User: The target is a SnoaL-like domain from Streptococcus: MTNLETLTLFFRAENQRDWKTCQKFLHTKIIWELHEQKVSIIHGIEDYLYKIQQAYRHNTVQFSRLHTFSTDENRIVTILKNDFSQLSCDIFEFENGLIVREYKYLL

The starting binder is a nanobody: EVQLVESGGGLVQPGRSLTLSCAASGFSSRTNIMGWYRQAPGKQRELVAAIASSIPKYADSVKGRFTISRDNAKNSIYLQMNSLRPEDTALYYCAAYRALGIGEDYWGQGTQVTVSS

In silico complex, binder last:
């Protein structure tokens, strides 16, 4: 399964709030770097899953890929658009077919 | 500190209208989604309407009857509720949250809307 295929399944699971499936694609040492009004760095799969679940706890916001670029075999850059037309740039780095780092920039 | 202050609830007869207001302070409205949620006794809290920038979303049960609007200069949202029905009776909460971001969701105290004859 390619890294792009993995990312596609991860996004589908995220939109479905299927966190058990999301977990299967995450490296245990994942680092999630969020660039909002403040920069937040989340370490490890447990804190990743906690934070992403909290972000969706009370909303039904959906998103889709607007653009996708592979910069090399282990890095995929996406532009995501949600159903309020808000945009983010999300960069995913892979190790052995697992997501090991994510950068998110709200645009 | 983020604060959300709701107003405009009350007791009204079926078929009448109410306008709810929510004033927000302590955060930038540009990156946040704001919305109205409601909870009737014994039911789960449900989305009524939400808005980001100028793009609204509505629950199916309120489409055509309710209108959400946003005044960015006043950092406020409004819910115009027309053709009210007894099933619209609930505690209505203003909420603010970030799509796909981190941070806490913010909730107001709620304002009661009661629709009965």
């Amino acid at each position: 399964m390619t890294n792009l295929e993995t990312l596609t399944l991860f996004f589908r699971a995220e939109n479905q709030r299927d966190w058990k499936t999301c977990q299967k694609f995450l490296h245990t040492k994942i680092i999630w770097e969020l660039h909002e009004q403040k920069v937040s760095i989340i370490h490890g799969i447990e804190d990743y899953l906690y934070k992403i679940q909290q972000a969706y706890r009370h909303n039904t916001v959906q998103f889709s890929r607007l653009h996708t670029f592979s910069t090399d075999e282990n890095r995929i850059v996406t532009i995501l658009k949600n159903d309020f037309s808000q945009l983010s740039c999300d960069i995913f780095e892979f190790e052995n077919g697992l997501i090991v780092r994510e950068y998110k920039y709200l645009l | 500190e983020v604060q959300l202050v709701e107003s405009g609830g009350g007791l009204v007869q079926p078929g009448r209208s109410l306008t709810l207001s929510c004033a927000a302070s302590g955060f930038s409205s540009r990156t946040n989604i704001m919305g109205w949620y409601r909870q009737a006794p014994g039911k789960q809290r449900e989305l009524v309407a939400a808005i980001a920038s100028s793009i609204p979303k509505y629950a199916d049960s309120v489409k055509g009857r309710f209108t959400i609007s946003r005044d960015n200069a006043k950092n406020s949202i409004y819910l115009q509720m027309n053709s009210l029905r007894p099933e619209d009776t609930a505690l209505y909460y203003c909420a603010a949250y970030r799509a796909l971001g981190i941070g806490e969701d913010y909730w107001g105290q709620g304002t009661q809307v009661t629709v009965s004859s």

How does it sit on the target?

Reply: All structures and binding outcomes here are computed predictions, not measurements. Numbering runs sequentially along each chain, without an antibody scheme.

The binder's Ile33, Ala50, Ala52, Ile55 and Lys57 surround target Phe84, and Thr31 makes a backbone hydrogen bond to target Gln86. Salt bridges join binder Lys57 to target Asp83 and binder Arg98 to target Glu36. In the binder's CDR3 loop, Tyr97 meets target Asn59, Leu100 meets target Tyr56, Phe63 and Lys104, and Ile102 meets target Leu34 and Glu36. Framework residues Tyr37 and Trp107 rest against target His58.

Each step modifies the parent, meaning the best design so far.

User: With leucine 100 to methionine and isoleucine 102 to leucine, does the binder hold on more tightly?

Reply: Seemingly not; its predicted grip stays similar. Met100 keeps only target Phe63, while Leu102 trades target Glu36 for Trp32, Ile42 and Lys51. These gains and losses may cancel. The parent stays.

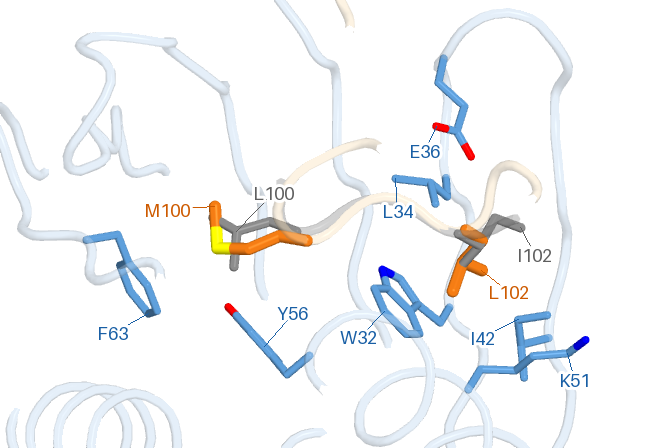
Leucine 100 to methionine and isoleucine 102 to leucine near target Trp32 and Phe63, with old side chains gray, new ones orange and target residues blue. The close-ups each come from a single predicted structure, whose polar contacts are dashed; the text counts only contacts that most of the models share.

User: Assess whether threonine 31 to arginine, together with those same two substitutions, damages binding.

Reply: It doesn't; predicted binding improves, and all three carry forward. Arg31 keeps the backbone bond to target Gln86 and reaches Leu106, while Met100 shifts to target Leu80, Asn82, Gln86, Leu87 and Ser88. Only the arginine distinguishes this variant from the previous one, so it makes the difference here, perhaps through its longer reach.

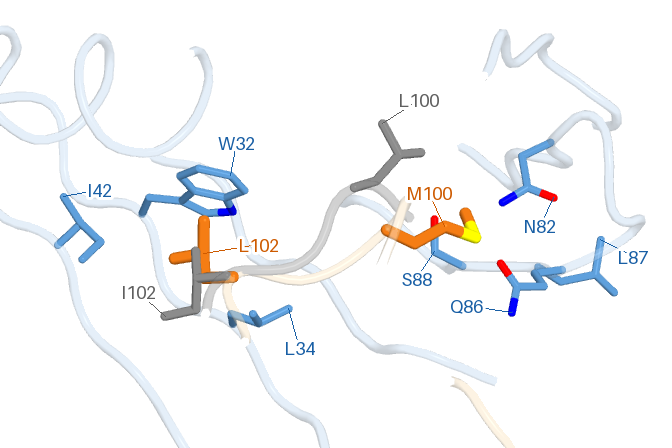
Leucine 100 to methionine and isoleucine 102 to leucine near target Trp32, Gln86 and Ser88.

User: Do isoleucine 33 to glutamate, isoleucine 55 to valine and glycine 101 to isoleucine make it stickier?

Reply: No, it is predicted to be far less sticky, and the parent stays. The variant cannot be placed reliably. The parent's Ile33 and Ile55 both touch target Phe84, so adding charge and trimming a side chain may spoil that hydrophobic enclosure, though bulk at 101 could also hurt.

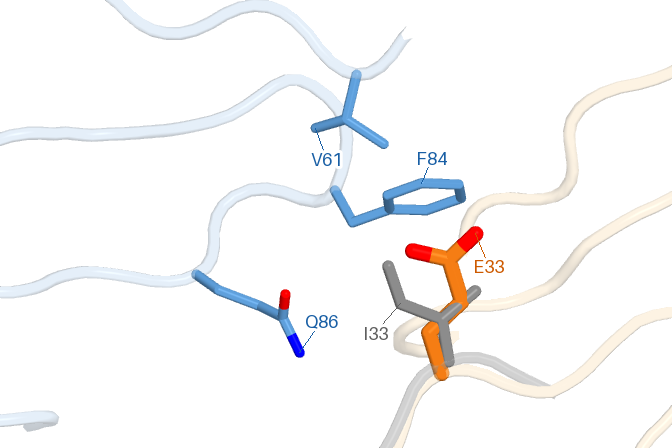
Isoleucine 33 to glutamate, overlaid on the parent's pose, near target Val61, Phe84 and Gln86.

User: Is binding lower or higher after arginine 31 to glutamine and glycine 101 to arginine?

Reply: Far lower in the prediction, so neither is kept. No dependable pose emerges. The parent's Gly101 grazes target Leu34, Ala55 and Leu106, a nonpolar setting that probably suits a large charged residue poorly, but the two effects cannot be separated.

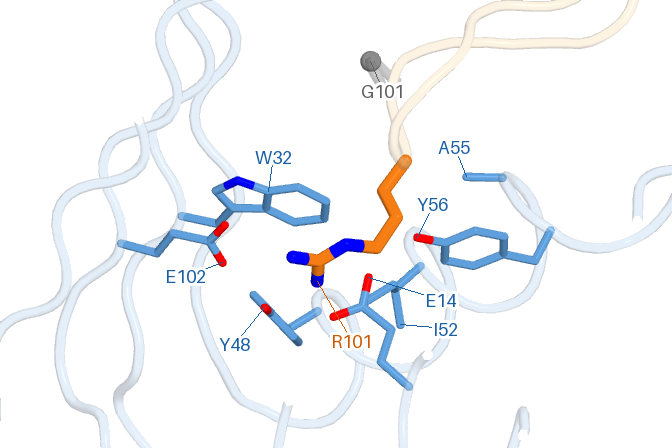
Glycine 101 to arginine, overlaid on the parent's pose, near target Trp32, Ile52 and Tyr56.

User: Quick question: do arginine 31 to asparagine, glycine 103 to alanine and aspartate 105 to asparagine make it bind better?

Reply: No, it is predicted to bind worse, and the parent stays. Shortening Arg31 might sacrifice its contact with target Leu106, but the variant's placement is too uncertain to identify a cause.

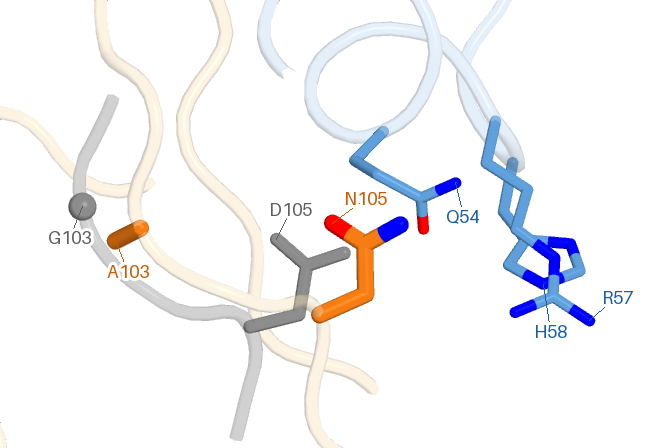
Aspartate 105 to asparagine and glycine 103 to alanine near target Gln54, Arg57 and His58.

User: Does the serine 53 to asparagine variant hold on more tightly?

Reply: Seemingly yes; its modelled grip tightens, and it becomes the parent. Both residues hydrogen-bond to the backbone of target Phe84, so the contacts don't explain the gain. The longer amide may offer better bonding geometry.

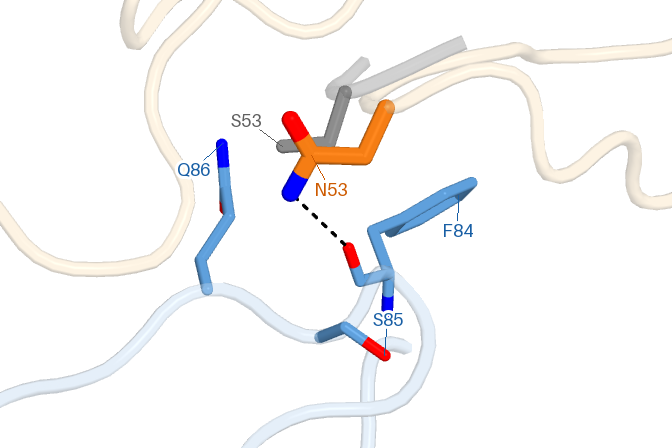
Serine 53 to asparagine beside target Phe84, Ser85 and Gln86.

User: Assess whether asparagine 53 to phenylalanine, isoleucine 55 to serine and alanine 99 to serine damage binding.

Reply: They do; predicted binding suffers greatly, and all are dropped. Without a trustworthy pose, chemistry only suggests reasons: phenylalanine's side chain cannot make asparagine's hydrogen bond, and the serines put polar groups where nonpolar ones meet target Phe84 and Val61.

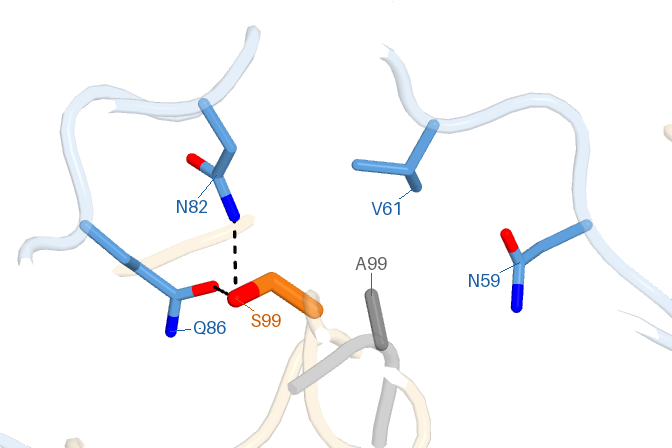
Alanine 99 to serine near target Asn59 and Val61.

User: Does glycine 103 to aspartate make it stickier?

Reply: No, it is modelled as about equally sticky, so glycine stays. Asp103 adds hydrogen bonds with target Glu36, Gln37, Lys38 and Arg57. However, its negative charge sits near that of Glu36, which loses its salt bridge to binder Arg98. That cost plausibly offsets the new bonds.

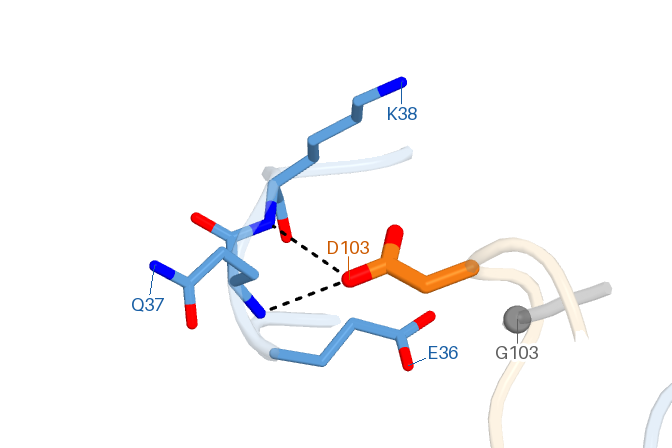
Glycine 103 to aspartate beside target Glu36, Gln37 and Lys38.

User: Is binding lower or higher after methionine 100 to tyrosine?

Reply: Neither; it is predicted to be essentially the same, and methionine stays. The ring leaves target Asn82, Gln86, Leu87 and Ser88 for Tyr56, Lys104 and Leu106, while binder Arg31 loses Leu106. One patch apparently compensates for the other.

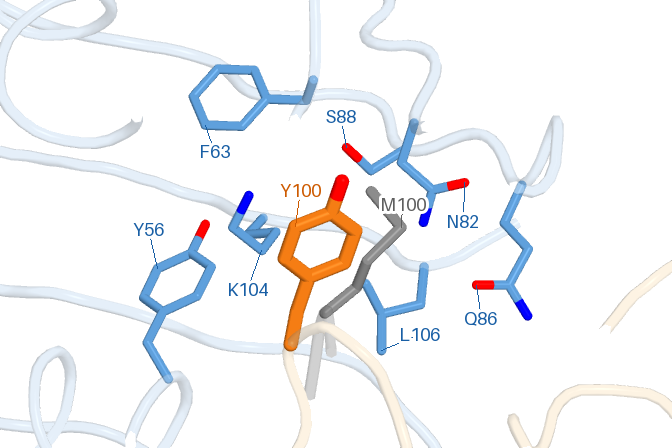
Methionine 100 to tyrosine among target Tyr56, Gln86, Lys104 and Leu106.

User: Do alanine 99 to proline and glycine 101 to alanine make it bind better?

Reply: Yes, predicted binding rises greatly, and both join the parent. Pro99 keeps target Val61 and adds Ala55 and Tyr56, while Ala101 lightly brushes target Trp32 and Leu34. Binder Asn53 gains a bond to target Ser85's backbone, Met100 gains target Leu106, and Leu102 exchanges target Leu34 for Tyr48. Both substitutions restrict backbone motion and may hold CDR3 in a fitting shape, though neither is tested alone.

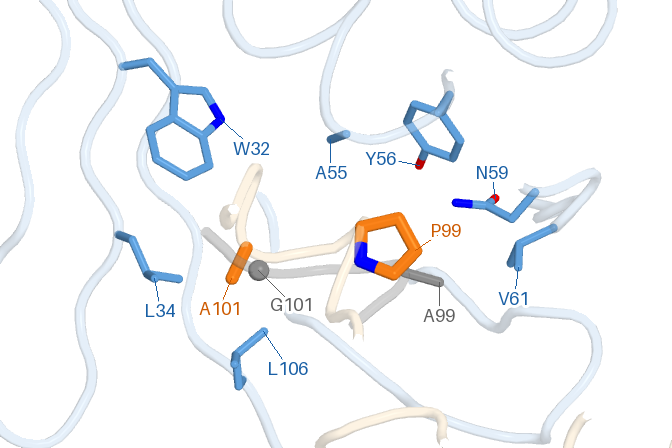
Alanine 99 to proline and glycine 101 to alanine near target Trp32, Ala55, Tyr56 and Val61.

User: Does the isoleucine 51 to valine variant grip more tightly?

Reply: Seemingly not; its computed grip is similar, and the parent stays. Either residue only skims target Phe84, so removing one carbon probably matters little.

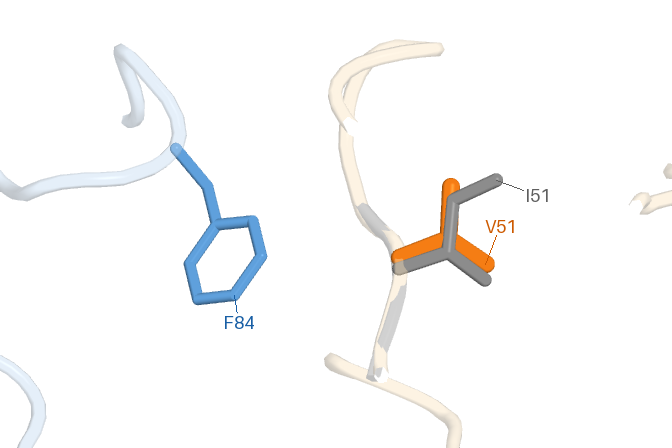
Isoleucine 51 to valine near target Phe84.

User: Assess whether proline 56 to alanine and aspartate 105 to proline damage binding.

Reply: They do; modelled binding suffers badly, so neither is kept. Binder position 56 makes no lasting contact, and 105 remains marginal beside target His58. Yet binder Pro99 loses target Ala55, Tyr56 and Val61, suggesting that changed backbone constraints displace the loop.

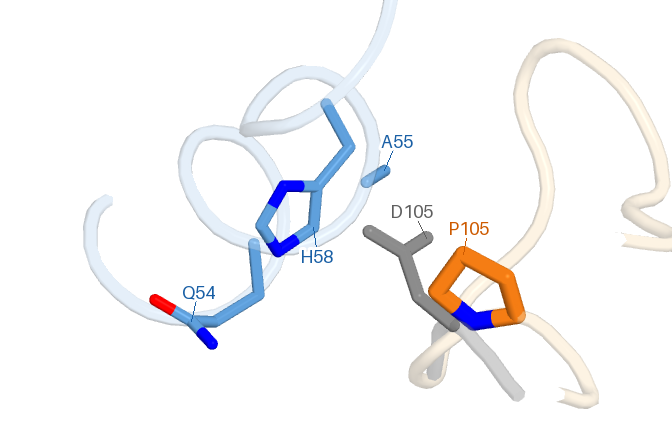
Aspartate 105 to proline near target Gln54, Ala55 and His58.

User: Do proline 99 to leucine and glycine 103 to threonine make it stickier?

Reply: No, far less sticky by prediction, and the parent stays. Leu99 meets the same target residues as proline, and Thr103 finds no stable partner. Meanwhile, binder Met100 loses target Leu87 and Ser88, and Leu102 loses target Ala55. The proline, the glycine or both may help position their neighbours.

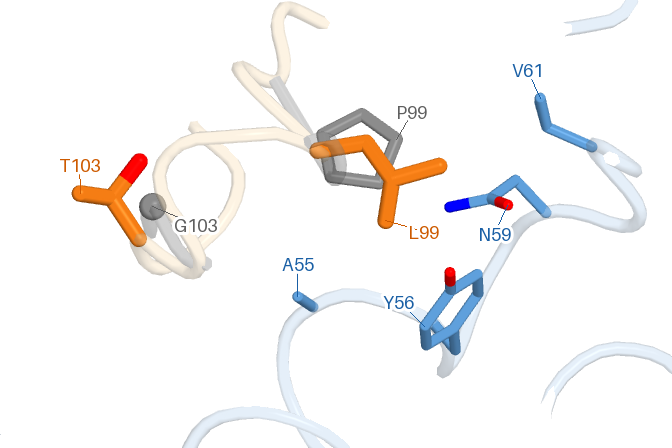
Proline 99 to leucine and glycine 103 to threonine near target Ala55, Tyr56 and Val61.

User: Is binding lower or higher after serine 28 to aspartate, serine 54 to aspartate and aspartate 105 to proline?

Reply: Much lower, as modelled, so all are dropped. Like the serines, the new aspartates make no consistent contact. Pro105 leans on target His58, but Pro99 loses target Ala55 and Tyr56, and Asn53 loses its bond to target Ser85. Both Pro105 variants disturb Pro99, which casts suspicion on that substitution without isolating it.

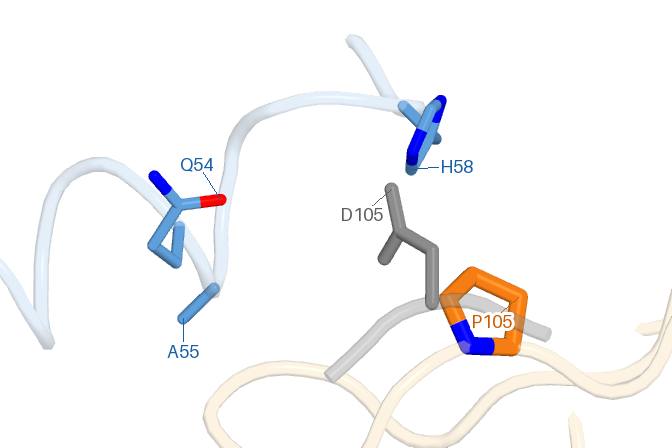
Aspartate 105 to proline beside target Gln54, Ala55 and His58.

User: Quick question: does asparagine 53 to serine make it bind better?

Reply: No, predicted binding is worse, so asparagine stays. The bonds to the backbone of target Phe84 and Ser85 vanish, and Pro99 loses target Ala55. A new salt bridge from binder Asp105 to target Arg57 apparently cannot compensate. Again, the amide seems to fit better.

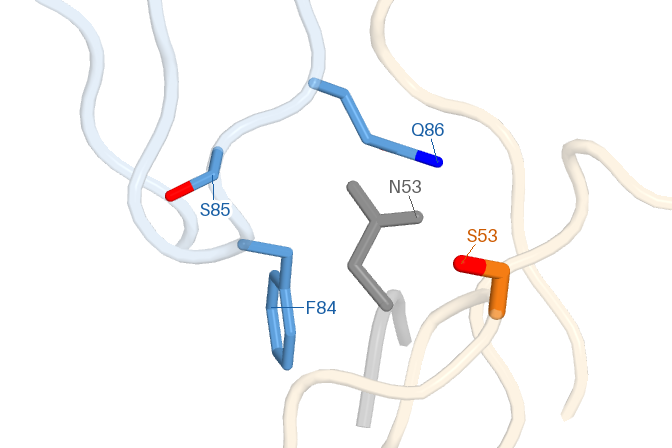
Asparagine 53 to serine beside target Phe84, Ser85 and Gln86.

User: Does the arginine 31 to tyrosine variant hold on more tightly?

Reply: Seemingly not; its predicted grip stays similar, and arginine remains. Tyr31 preserves the backbone bond to target Gln86 and adds contact with Leu106, so a positive charge appears unnecessary here.

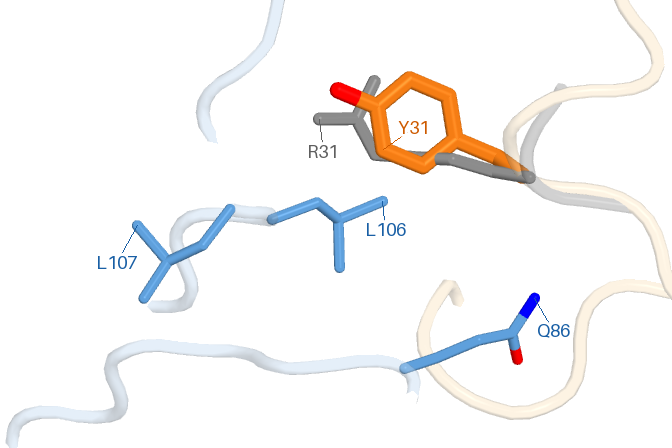
Arginine 31 to tyrosine near target Gln86, Leu106 and Leu107.

User: Assess whether lysine 57 to valine, proline 99 to valine and glycine 103 to leucine damage binding.

Reply: They do; expected binding suffers severely, and the parent stays. The complex has no reliable arrangement. Losing lysine's reach to target Asp83 and Phe84 could contribute, as could reshaping CDR3.

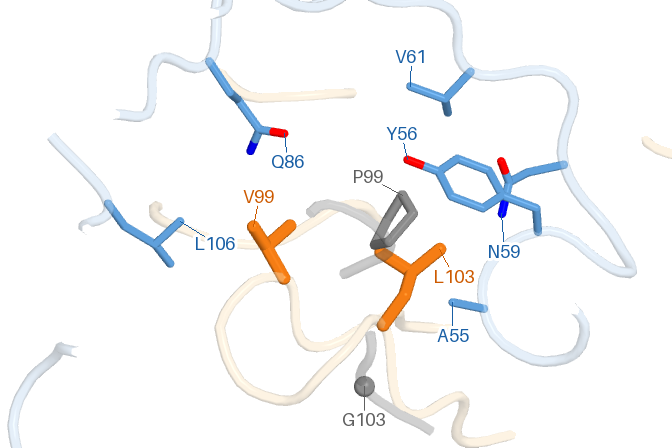
Proline 99 to valine and glycine 103 to leucine, overlaid on the parent's pose, near target Ala55, Tyr56 and Val61.

User: Does arginine 31 to methionine make it stickier?

Reply: No, it is predicted to be far less sticky, so arginine stays. The backbone bond to target Gln86 disappears, and binder Asn53, Pro99 and Met100 lose target Ser85, Ala55 and Gln86, respectively. Since tyrosine is tolerated, a large side chain with a polar end may help seat this region.

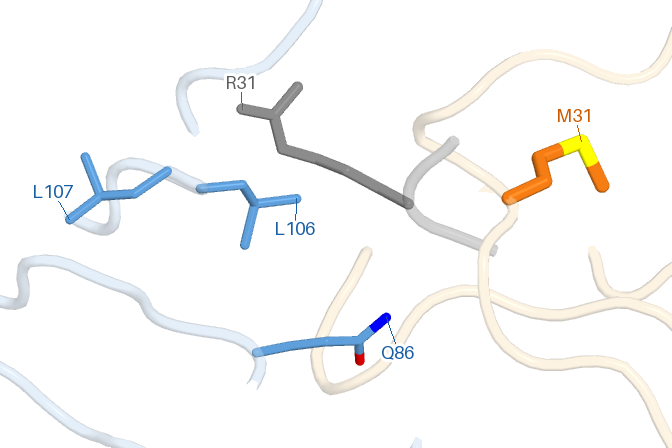
Arginine 31 to methionine near target Gln86, Leu106 and Leu107.

User: Is binding lower or higher after serine 29 to isoleucine, serine 54 to aspartate and methionine 100 to leucine?

Reply: Far lower in the prediction, and none is kept. Binder positions 29 and 54 still lack lasting contacts. Leu100 leaves target Gln86, Leu87, Ser88 and Leu106 for Trp32, Ile52, Ala55, Tyr56 and Lys104. It may crowd out its neighbours, since Pro99 loses target Ala55 and Tyr56 and Leu102 loses target Trp32, although the other substitutions could contribute.

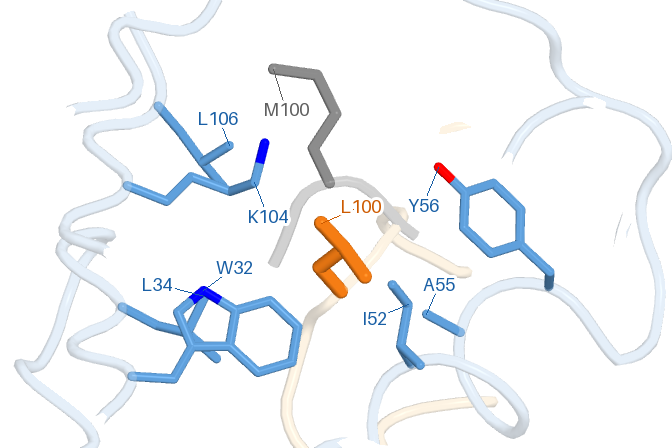
Methionine 100 to leucine among target Trp32, Ile52, Ala55 and Tyr56.

User: Which design is best overall?

Reply: It is the parent carrying Arg31, Asn53, Pro99, Met100, Ala101 and Leu102, predicted to bind far better than the start, with a confidently modelled interface: EVQLVESGGGLVQPGRSLTLSCAASGFSSRRNIMGWYRQAPGKQRELVAAIANSIPKYADSVKGRFTISRDNAKNSIYLQMNSLRPEDTALYYCAAYRPMALGEDYWGQGTQVTVSS

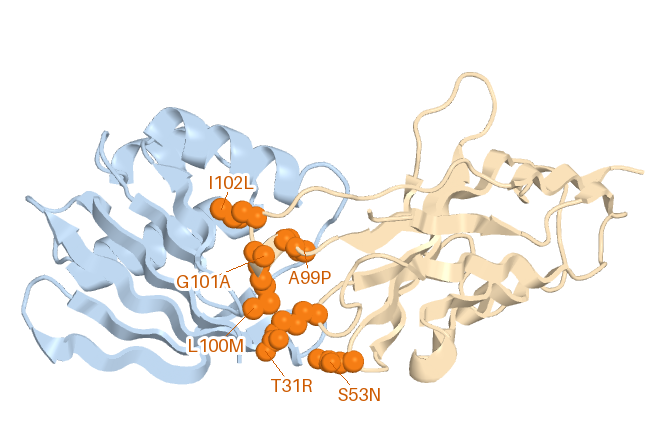
The final complex, with the target pale blue, the binder pale orange and side chains that differ from the start as orange spheres.

User: What does this target want from a binder?

Reply: The predictions favor a nonpolar enclosure for target Phe84, formed by binder Ile33, Ala50, Ala52 and Ile55 with Lys57 alongside, and an asparagine at 53 bonding to the target backbone there. At binder position 31 they favor arginine or tyrosine, both large with polar ends.

In CDR3, they favor proline at 99 against target Ala55, Tyr56 and Val61, paired with a small alanine at 101. Methionine at 100 covers the target strand from Gln86 to Ser88, though tyrosine does comparably in an earlier parent. Leucine at 102 fills the hydrophobic patch around target Trp32, Ile42 and Tyr48. The best design also retains Arg98's salt bridge to target Glu36, and the aromatic Tyr37, Tyr97 and Trp107 around target His58 and Asn59.

The predictions argue directly against methionine at binder position 31 and serine at 53. More tentatively, because these come only in combinations, they disfavor charged or polar replacements in the Phe84 enclosure, aspartate at 54, bulk at 101, proline at 105, and replacing Pro99 and Gly103 together.